# A nanobody against a Helicobacter FeoA-like protein

The starting design was a 126-residue nanobody that sat against its target, a Helicobacter ferrous iron transporter FeoA-like domain-containing protein, mainly through CDR2 and CDR3. All structures and binding outcomes here are predictions from modeled complexes, not measurements.

Target sequence: MLFKSTNKDSEQRIKMTLYDCNLGEECKIVRCDTQDNALKDRFISFGIVKDKVCRVVSHSINHLAVAVIIEGTQVALRDSEAKLIIVEPIK

Starting nanobody: EVQLLESGGGLVQAGDSLRLSCAASGRTFSIDAMGWFRQAPGKEREFVAAIFLRSGYSYYADSVKGRFTISRDNAKNTVYLQMNSLKPEDTAIYYCAAKKRIPYISDESMRDADYWGQGTQVTVSS

Here is the predicted structure of the unmutated complex.
Amino acid sequence: MLFKSTNKDSEQRIKMTLYDCNLGEECKIVRCDTQDNALKDRFISFGIVKDKVCRVVSHSINHLAVAVIIEGTQVALRDSEAKLIIVEPIK
Amino acid sequence: EVQLLESGGGLVQAGDSLRLSCAASGRTFSIDAMGWFRQAPGKEREFVAAIFLRSGYSYYADSVKGRFTISRDNAKNTVYLQMNSLKPEDTAIYYCAAKKRIPYISDESMRDADYWGQGTQVTVSS
């Protein structure tokens, strides 16, 4: 396959999402994987932007929401939203 | 400590289906991802599939895409590998792997898993 990029390792992986974070552990936001501009604006309004540190503190009883602390502010995200936020573990 | 126990291997014919299970026990709350590797006689251990336990996002080797499905049941701390349309080249010992902290799932990242099972034999005859 010569017409495709041989960008083999960087494009053959599945990255961690905010939903994957362990409770109480800090993660750094890398990006949001959505093309929905209203959702992007919602994330920005919560401070969910590149390089911000966040920490998942709980999942709701019915598993539809995730409580996240971002720069000292607690916000609630739906589980479907948290699965769109790409993060890296810290340390 | 985490212990991994595979089951469900066996002898089947080409075209058959088989489901492998990997039960995790011990301090499983710290495991980010689990997956499967396989090793045929005389060959290197080969990545098959892996899954983030919390989100369910999964990644497959090209050789098994469309035929194999990885899934998990977090209540049972168990990961499954559903293998459909089996071929003689799928014959191998299948090993379960688990990684405590992992920023992404790939062949490379899962190969450095913290825990490995003892393996279960899958043999596909023509």
């Amino acid at each position: 396959m010569l017409f495709k990029s041989t960008n083999k390792d960087s494009e053959q992986r599945i990255k961690m999402t905010l939903y994957d974070c362990n409770l109480g552990e800090e993660c750094k936001i890398v990006r949001c994987d959505t093309q929905d501009n209203a959702l992007k604006d919602r994330f920005i309004s919560f401070g969910i932007v590149k390089d911000k540190v966040c920490r998942v503190v709980s999942h709701s009883i019915n598993h539809l929401a995730v409580a996240v602390i971002i720069e000292g502010t607690q916000v609630a995200l739906r589980d479907s939203e948290a699965k769109l936020i790409i993060v890296e573990p810290i340390k | 400590e985490v212990q991994l126990l595979e089951s469900g291997g066996g002898l089947v014919q080409a075209g058959d289906s088989l489901r492998l299970s990997c039960a995790a026990s011990g301090r499983t709350f710290s495991i980010d991802a689990m997956g499967w590797f396989r090793q045929a006689p005389g060959k290197e251990r080969e990545f098959v599939a892996a899954i983030f336990l919390r989100s369910g996002y999964s990644y497959y080797a090209d050789s098994v895409k469309g035929r194999f499905t990885i899934s998990r049941d977090n209540a049972k701390n168990t990961v499954y590998l559903q293998m459909n349309s089996l071929k003689p080249e799928d014959t191998a010992i299948y090993y379960c792997a688990a990684k405590k902290r992992i920023p992404y799932i790939s062949d490379e990242s899962m190969r450095d898993a913290d825990y490995w099972g003892q393996g279960t034999q899958v043999t596909v005859s023509s």

Residues are numbered sequentially along each chain, without an antibody numbering scheme. In CDR3, P103 and I105 formed backbone-to-backbone hydrogen bonds with target M16 and I14, Y104 lay against target R13 and K15, and R101 made a salt bridge with target E25. In CDR2, F52 covered the target's I14 to M16 stretch, while R54 and S55 hydrogen-bonded to target D20. Each mutation was made in the current lead, the best design up to that point, and compared with it.

## CDR1 and CDR3 side chains

The first design changed D32→F in CDR1, where the aspartate only grazed target M16, D20 and N22. Bearing this substitution, the binder was predicted to bind less strongly. The model could not place it reliably on the target, perhaps because a rigid, nonpolar ring suits this largely polar patch poorly.

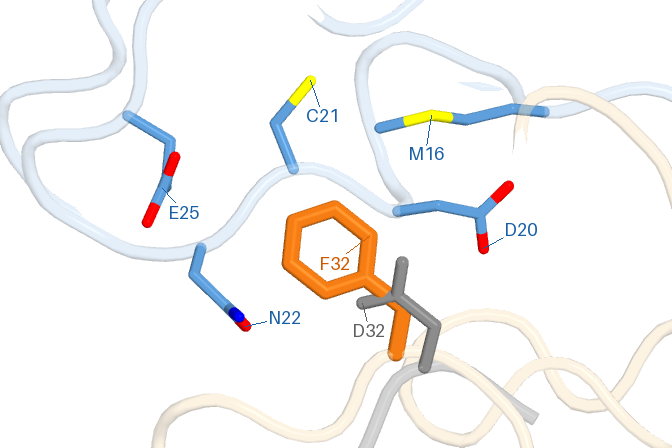
D32→F near target M16, D20, C21, N22 and E25, with the old side chain gray, the new one orange and target residues blue. Dashes in these pictures mark polar contacts in a single prediction; the description keeps to bonds found in a majority of the models.

D107→R reversed the charge of a CDR3 residue that had no lasting contact with the target. The computed binding call was unchanged from the current lead. Arginine found no partner either, which probably explains why the charge mattered so little.

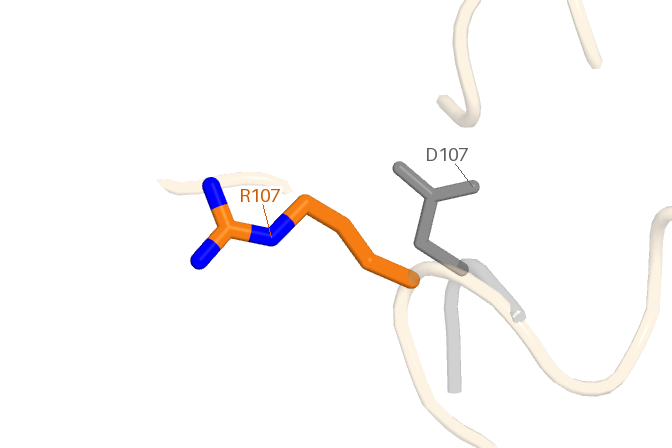
D107→R, with no target residue close enough to draw.

Y104→T replaced the ring lying against target R13 and K15. For this variant, predicted binding deteriorated, and no dependable complex emerged. Arginine and lysine have long hydrocarbon stems that can rest against an aromatic face, and threonine likely offered them too little surface.

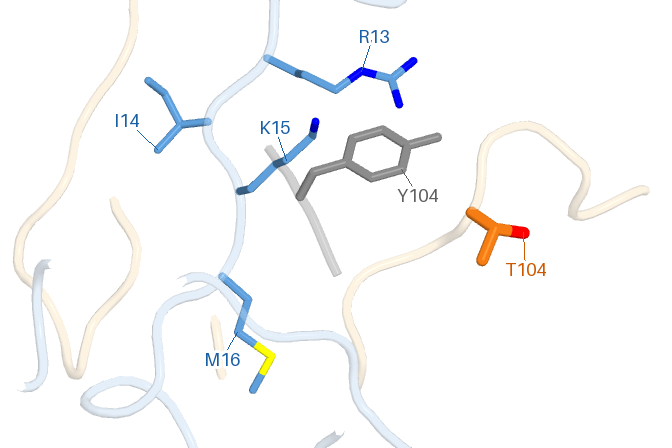
Y104→T laid onto the earlier design's pose, with target R13, I14, K15 and M16.

## CDR2 along the target's Q12 to N22 stretch

R54→K altered a residue that leaned on target Y19 and D20 and hydrogen-bonded to N22 and the D20 backbone. Per the model, it probably did not alter affinity. Lysine touched target Y19, D20 and C21 without those hydrogen bonds, and binder R101 settled against target E25. One long, positive side chain seemed about as useful as the other.

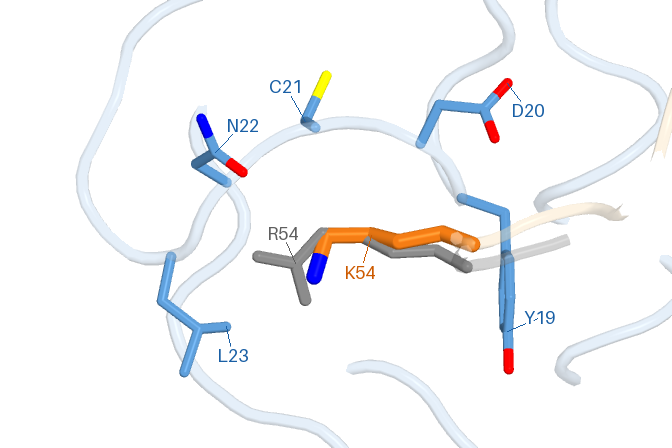
R54→K beside target Y19, D20, C21, N22 and L23.

F52→Y added a hydroxyl to the ring covering target I14, K15, M16 and D20. With it, the binder was expected to bind with unchanged strength. Tyrosine kept those contacts and gained a hydrogen bond to the M16 backbone, while binder R101 lost its bond to the backbone of target I90. A new hydrogen bond need not be a net gain, since both partners give up water to form it.

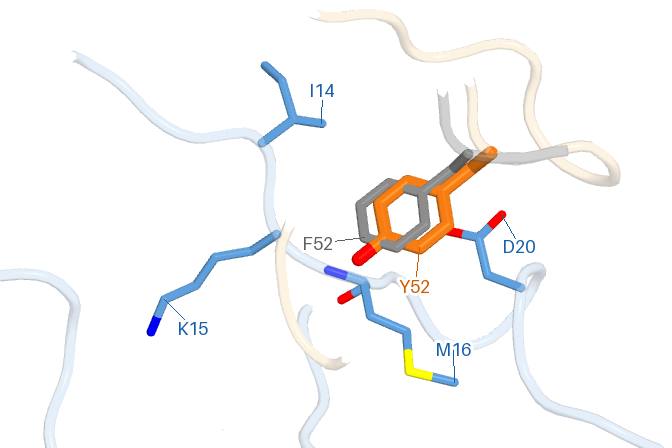
F52→Y against target I14, K15, M16 and D20.

Y59→L replaced a tyrosine that rested on target Q12 and I14 and hydrogen-bonded to the Q12 backbone. Here the computed call was an improvement, and the design became the current lead. Leucine kept both neighbors without the hydrogen bond, and binder I105 now nestled against target I14 too. The smaller side chain may have let nonpolar groups close more snugly around that isoleucine.

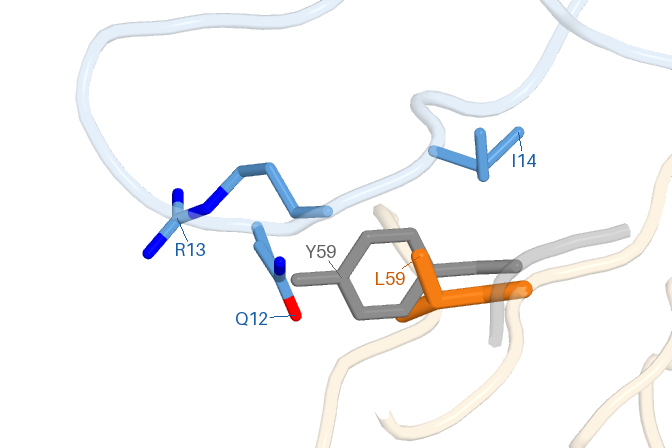
Y59→L next to target Q12, R13 and I14.

F52→V put a short, branched residue in place of the ring spanning target I14, K15, M16 and D20. For this variant, modeled binding deteriorated sharply, and the nanobody's position became uncertain. Valine is hydrophobic, but probably lacked the reach to fill the space.

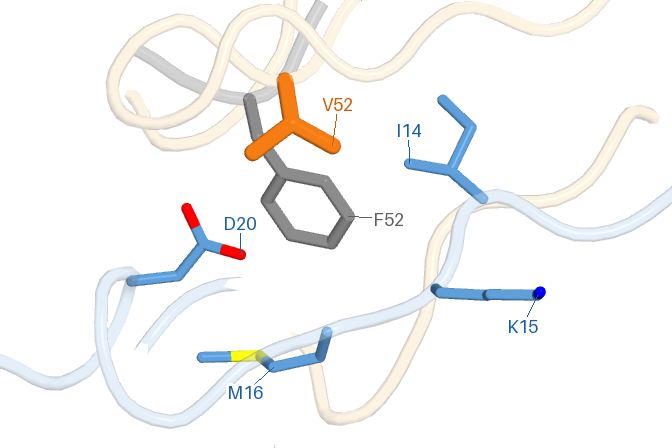
F52→V with target I14, K15, M16 and D20.

G56→S gave a side chain to a CDR2 position with no consistent target contact. Per the model, it lowered affinity greatly, leaving no trustworthy arrangement of the pair. The contacts do not explain this. Glycine can adopt backbone angles that strain other residues, so the loop may need it to turn.

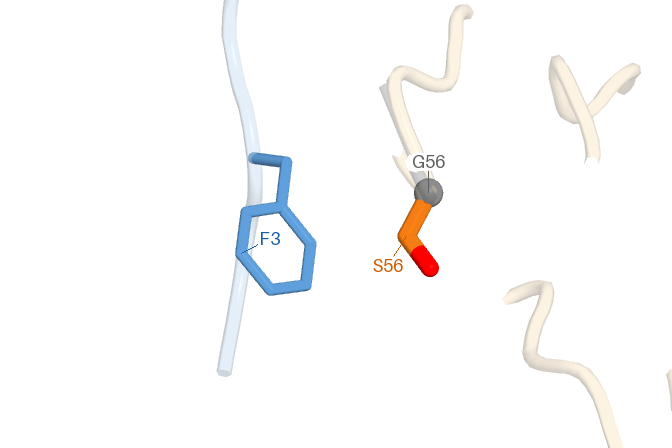
G56→S laid onto the earlier design's pose, with target F3.

Y57→S removed a ring that touched target I14, T17 and K83 and hydrogen-bonded to the K83 backbone. Bearing this substitution, the binder was predicted to bind more strongly, and it became the current lead, carrying L59 and S57. Serine only brushed I14, but binder S55 came to rest against target Y19. Losing the bulky ring may have let the loop seat better, even at the cost of its own contacts.

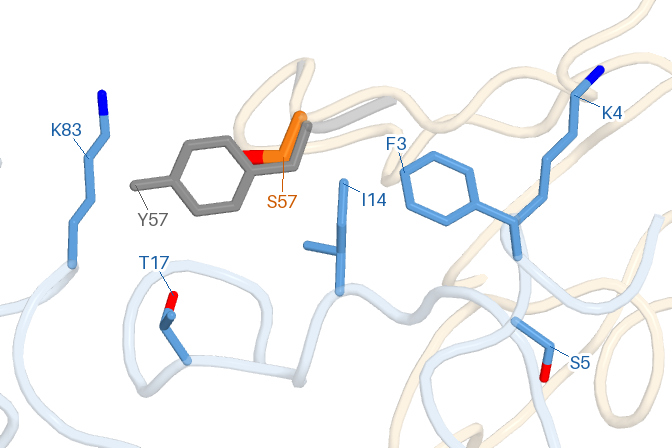
Y57→S with target F3, K4, S5, I14, T17 and K83.

## CDR3 near the target's R13

S106→V changed a small polar residue tucked against target R13. The binding prediction was much weaker than for the current lead, and the model settled on no convincing complex. Valine's branched, nonpolar side chain may have crowded a spot better served by a compact hydroxyl.

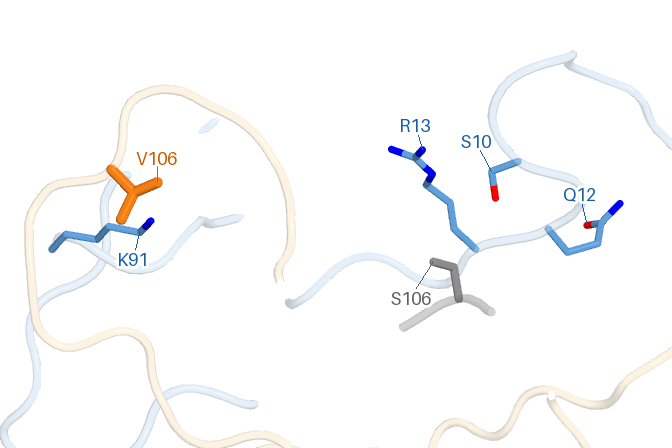
S106→V laid onto the earlier design's pose, with target S10, Q12, R13 and K91.

M110→F altered a residue that stayed clear of the target. Binding probably deteriorated for this variant, according to the model. The phenylalanine stayed clear as well, although binder framework residue F37 picked up target F3, and binder E44 picked up target L2 and F3. Those additions do not account for the decline, which could reflect a change in how CDR3 was supported.

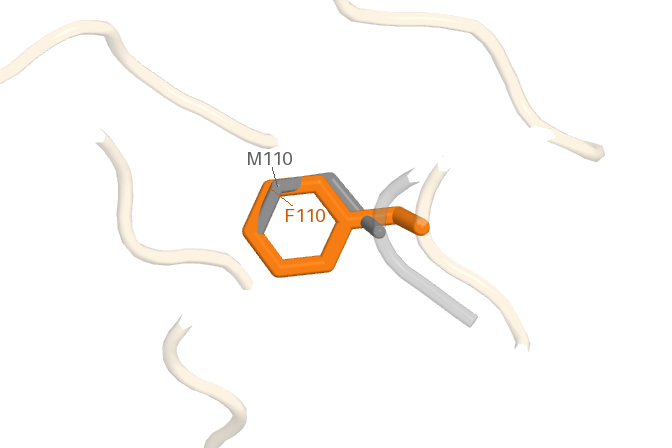
M110→F, with no target residue within drawing range.

Y104→L exchanged the ring against target R13 and K15 for an aliphatic side chain. Per the model, this probably lowered affinity. Leucine still reached both residues, but binder I105 slipped off target I14, binder S106 left target R13, and binder R54 lost a hydrogen bond it had by then formed with target H59. The flat ring apparently helped position the surrounding interface.

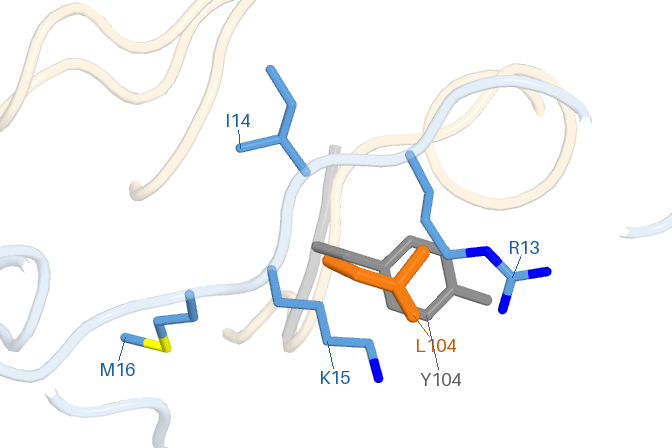
Y104→L against target R13, I14, K15 and M16.

## CDR2 and CDR1 around the target's I14 to N22

F52→L placed another hydrophobic residue at the position covering target I14, K15, M16 and D20. The binder was predicted to bind about as strongly as before. Leucine retained only the D20 contact, while binder D32 moved against target M16. Taken with tyrosine and valine, this suggests that the position needs enough length, or no branch next to the backbone, more than it needs a ring.

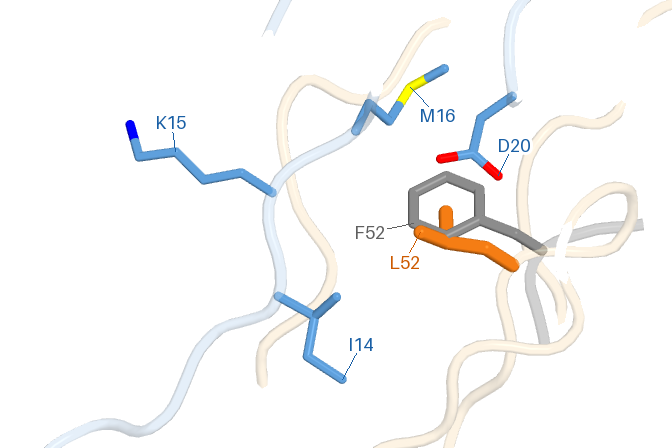
F52→L beside target I14, K15, M16 and D20.

S58→A removed the hydroxyl from a residue that just skimmed target I14. The computed call was no real change from the current lead. Alanine skimmed I14 in the same way, binder D62 gained a hydrogen bond to target Q12, and binder R54 lost its bond to target H59. The hydroxyl seemed dispensable.

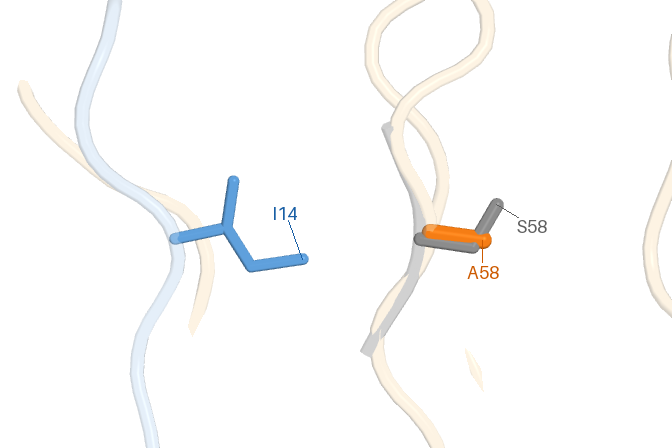
S58→A near target I14.

D32→K reversed the charge of an aspartate that, in the current lead, hydrogen-bonded to target N22. For this variant, predicted binding persisted unchanged. Lysine lay against target M16, hydrogen-bonded to the D20 backbone and formed a salt bridge with E25, but binder R101 lost its own bridge to E25. The glutamate had switched partners, which probably left little net benefit. Unlike phenylalanine, flexible and polar lysine appeared to fit here.

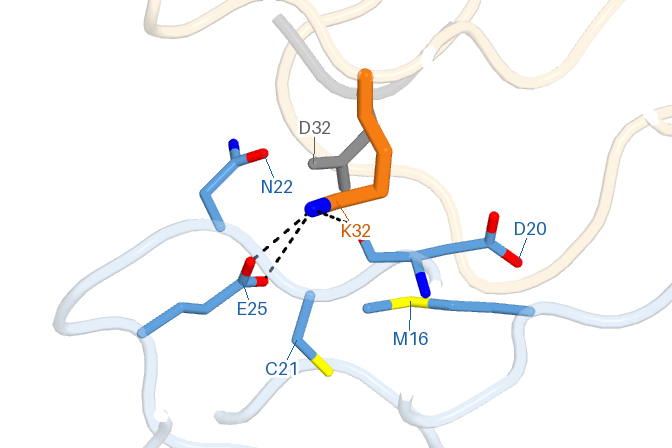
D32→K with target M16, D20, C21, N22 and E25.

I31→L rearranged the branching of a CDR1 residue in glancing contact with target N22. Per the model, affinity probably stayed the same. Leucine made an equally faint contact, so side-chain shape likely counted for little at this edge.

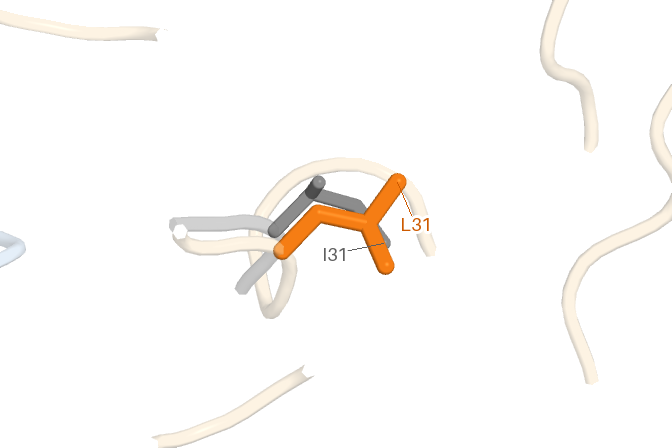
I31→L, with no target residue near enough to show.

## CDR3 and the tip of CDR2

Y104→I set a side chain branched next to the backbone where tyrosine met target R13 and K15. Bearing it, the binder was predicted to bind far less strongly. Isoleucine touched both residues and binder L59 reached target R13, but binder R54 lost its hold on target H59. With threonine and leucine also scoring below tyrosine, the likely lesson was that simply touching R13 and K15 could not substitute for a broad aromatic side chain.

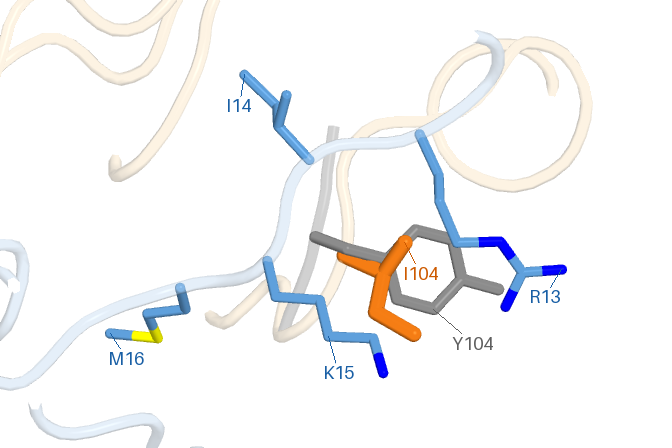
Y104→I against target R13, I14, K15 and M16.

R54→Q neutralized a residue that by now lay against target Y19, D20 and H59 and hydrogen-bonded to H59. The computed call was an improvement, making this design the current lead. Glutamine touched target D20 and H63 and hydrogen-bonded to N22 and H63. The backbone of binder F29 also bonded to target N22, although binder E108 came close to the like-charged target E11. A shorter amide, able both to donate and accept hydrogen bonds, may suit these neighbors better than arginine or lysine.

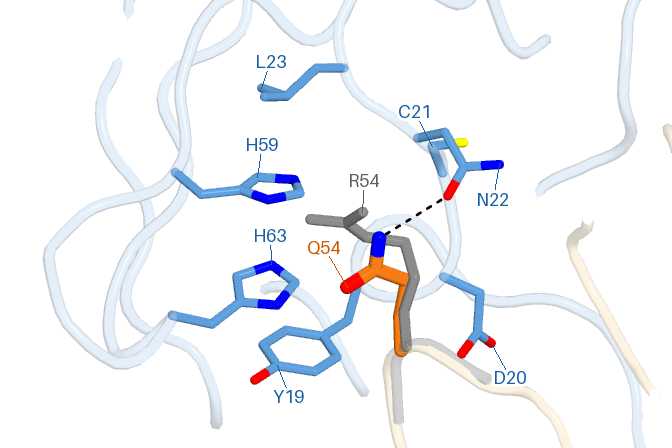
R54→Q among target Y19, D20, C21, N22, L23, H59 and H63.

I102→S shrank a CDR3 residue that lightly touched target M16 and P89. For this variant, modeled binding deteriorated. Serine made the same faint contacts, so they offer no explanation. Isoleucine may have helped brace the loop beside binder P103.

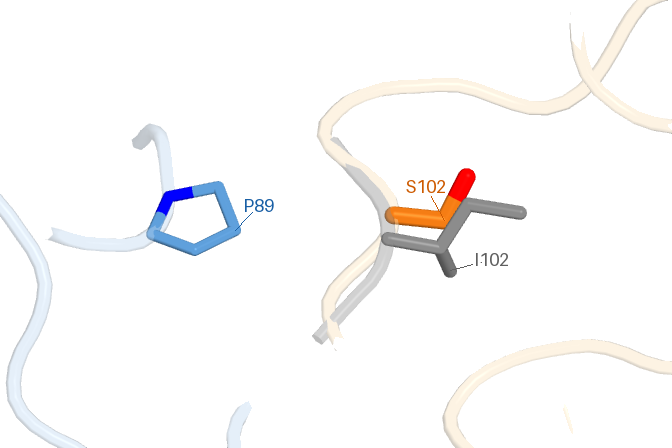
I102→S near target P89.

## The resulting complex

The best design overall carried Y59→L, Y57→S and R54→Q, all in CDR2. It was predicted to bind far better than the starting nanobody, with a confidently modeled interface.

Final nanobody: EVQLLESGGGLVQAGDSLRLSCAASGRTFSIDAMGWFRQAPGKEREFVAAIFLQSGSSLYADSVKGRFTISRDNAKNTVYLQMNSLKPEDTAIYYCAAKKRIPYISDESMRDADYWGQGTQVTVSS

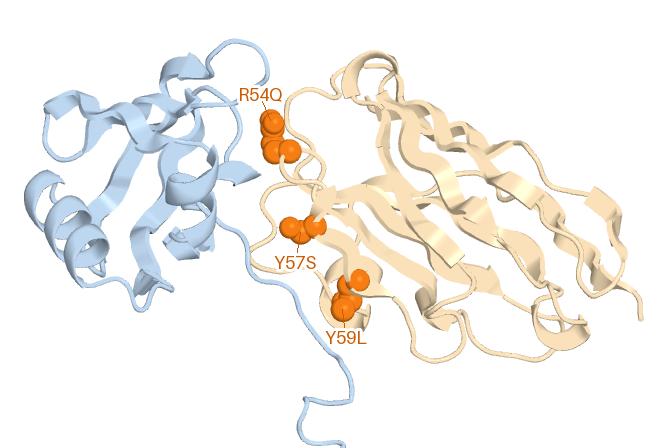
The whole final complex, with the target pale blue, the binder pale orange and side chains that differ from the start as orange spheres.

## What this target wants

The predictions favor a binder that follows the target's R13 to M16 stretch closely. Binder P103 and I105 supply the backbone pairing, with R101 and P103 resting against target P89. Position 104 is best kept aromatic against target R13 and K15, and position 106 small and polar. Position 52 needs a hydrophobic side chain with reach, such as phenylalanine, tyrosine or leucine.

Elsewhere in CDR2, the predictions favor less bulk: leucine at 59 and serine at 57 beside target I14, and glutamine at 54 to bond with target N22 and H63. S55 keeps its hydrogen bonds to target D20.

They argue against valine at 52 or 106, threonine or aliphatic replacements at 104, and phenylalanine at 32. They also favor keeping G56, I102 and M110, which seem to matter despite little or no target contact. Adding a hydrogen bond or salt bridge is not enough in itself, especially when it takes a partner from another binder residue.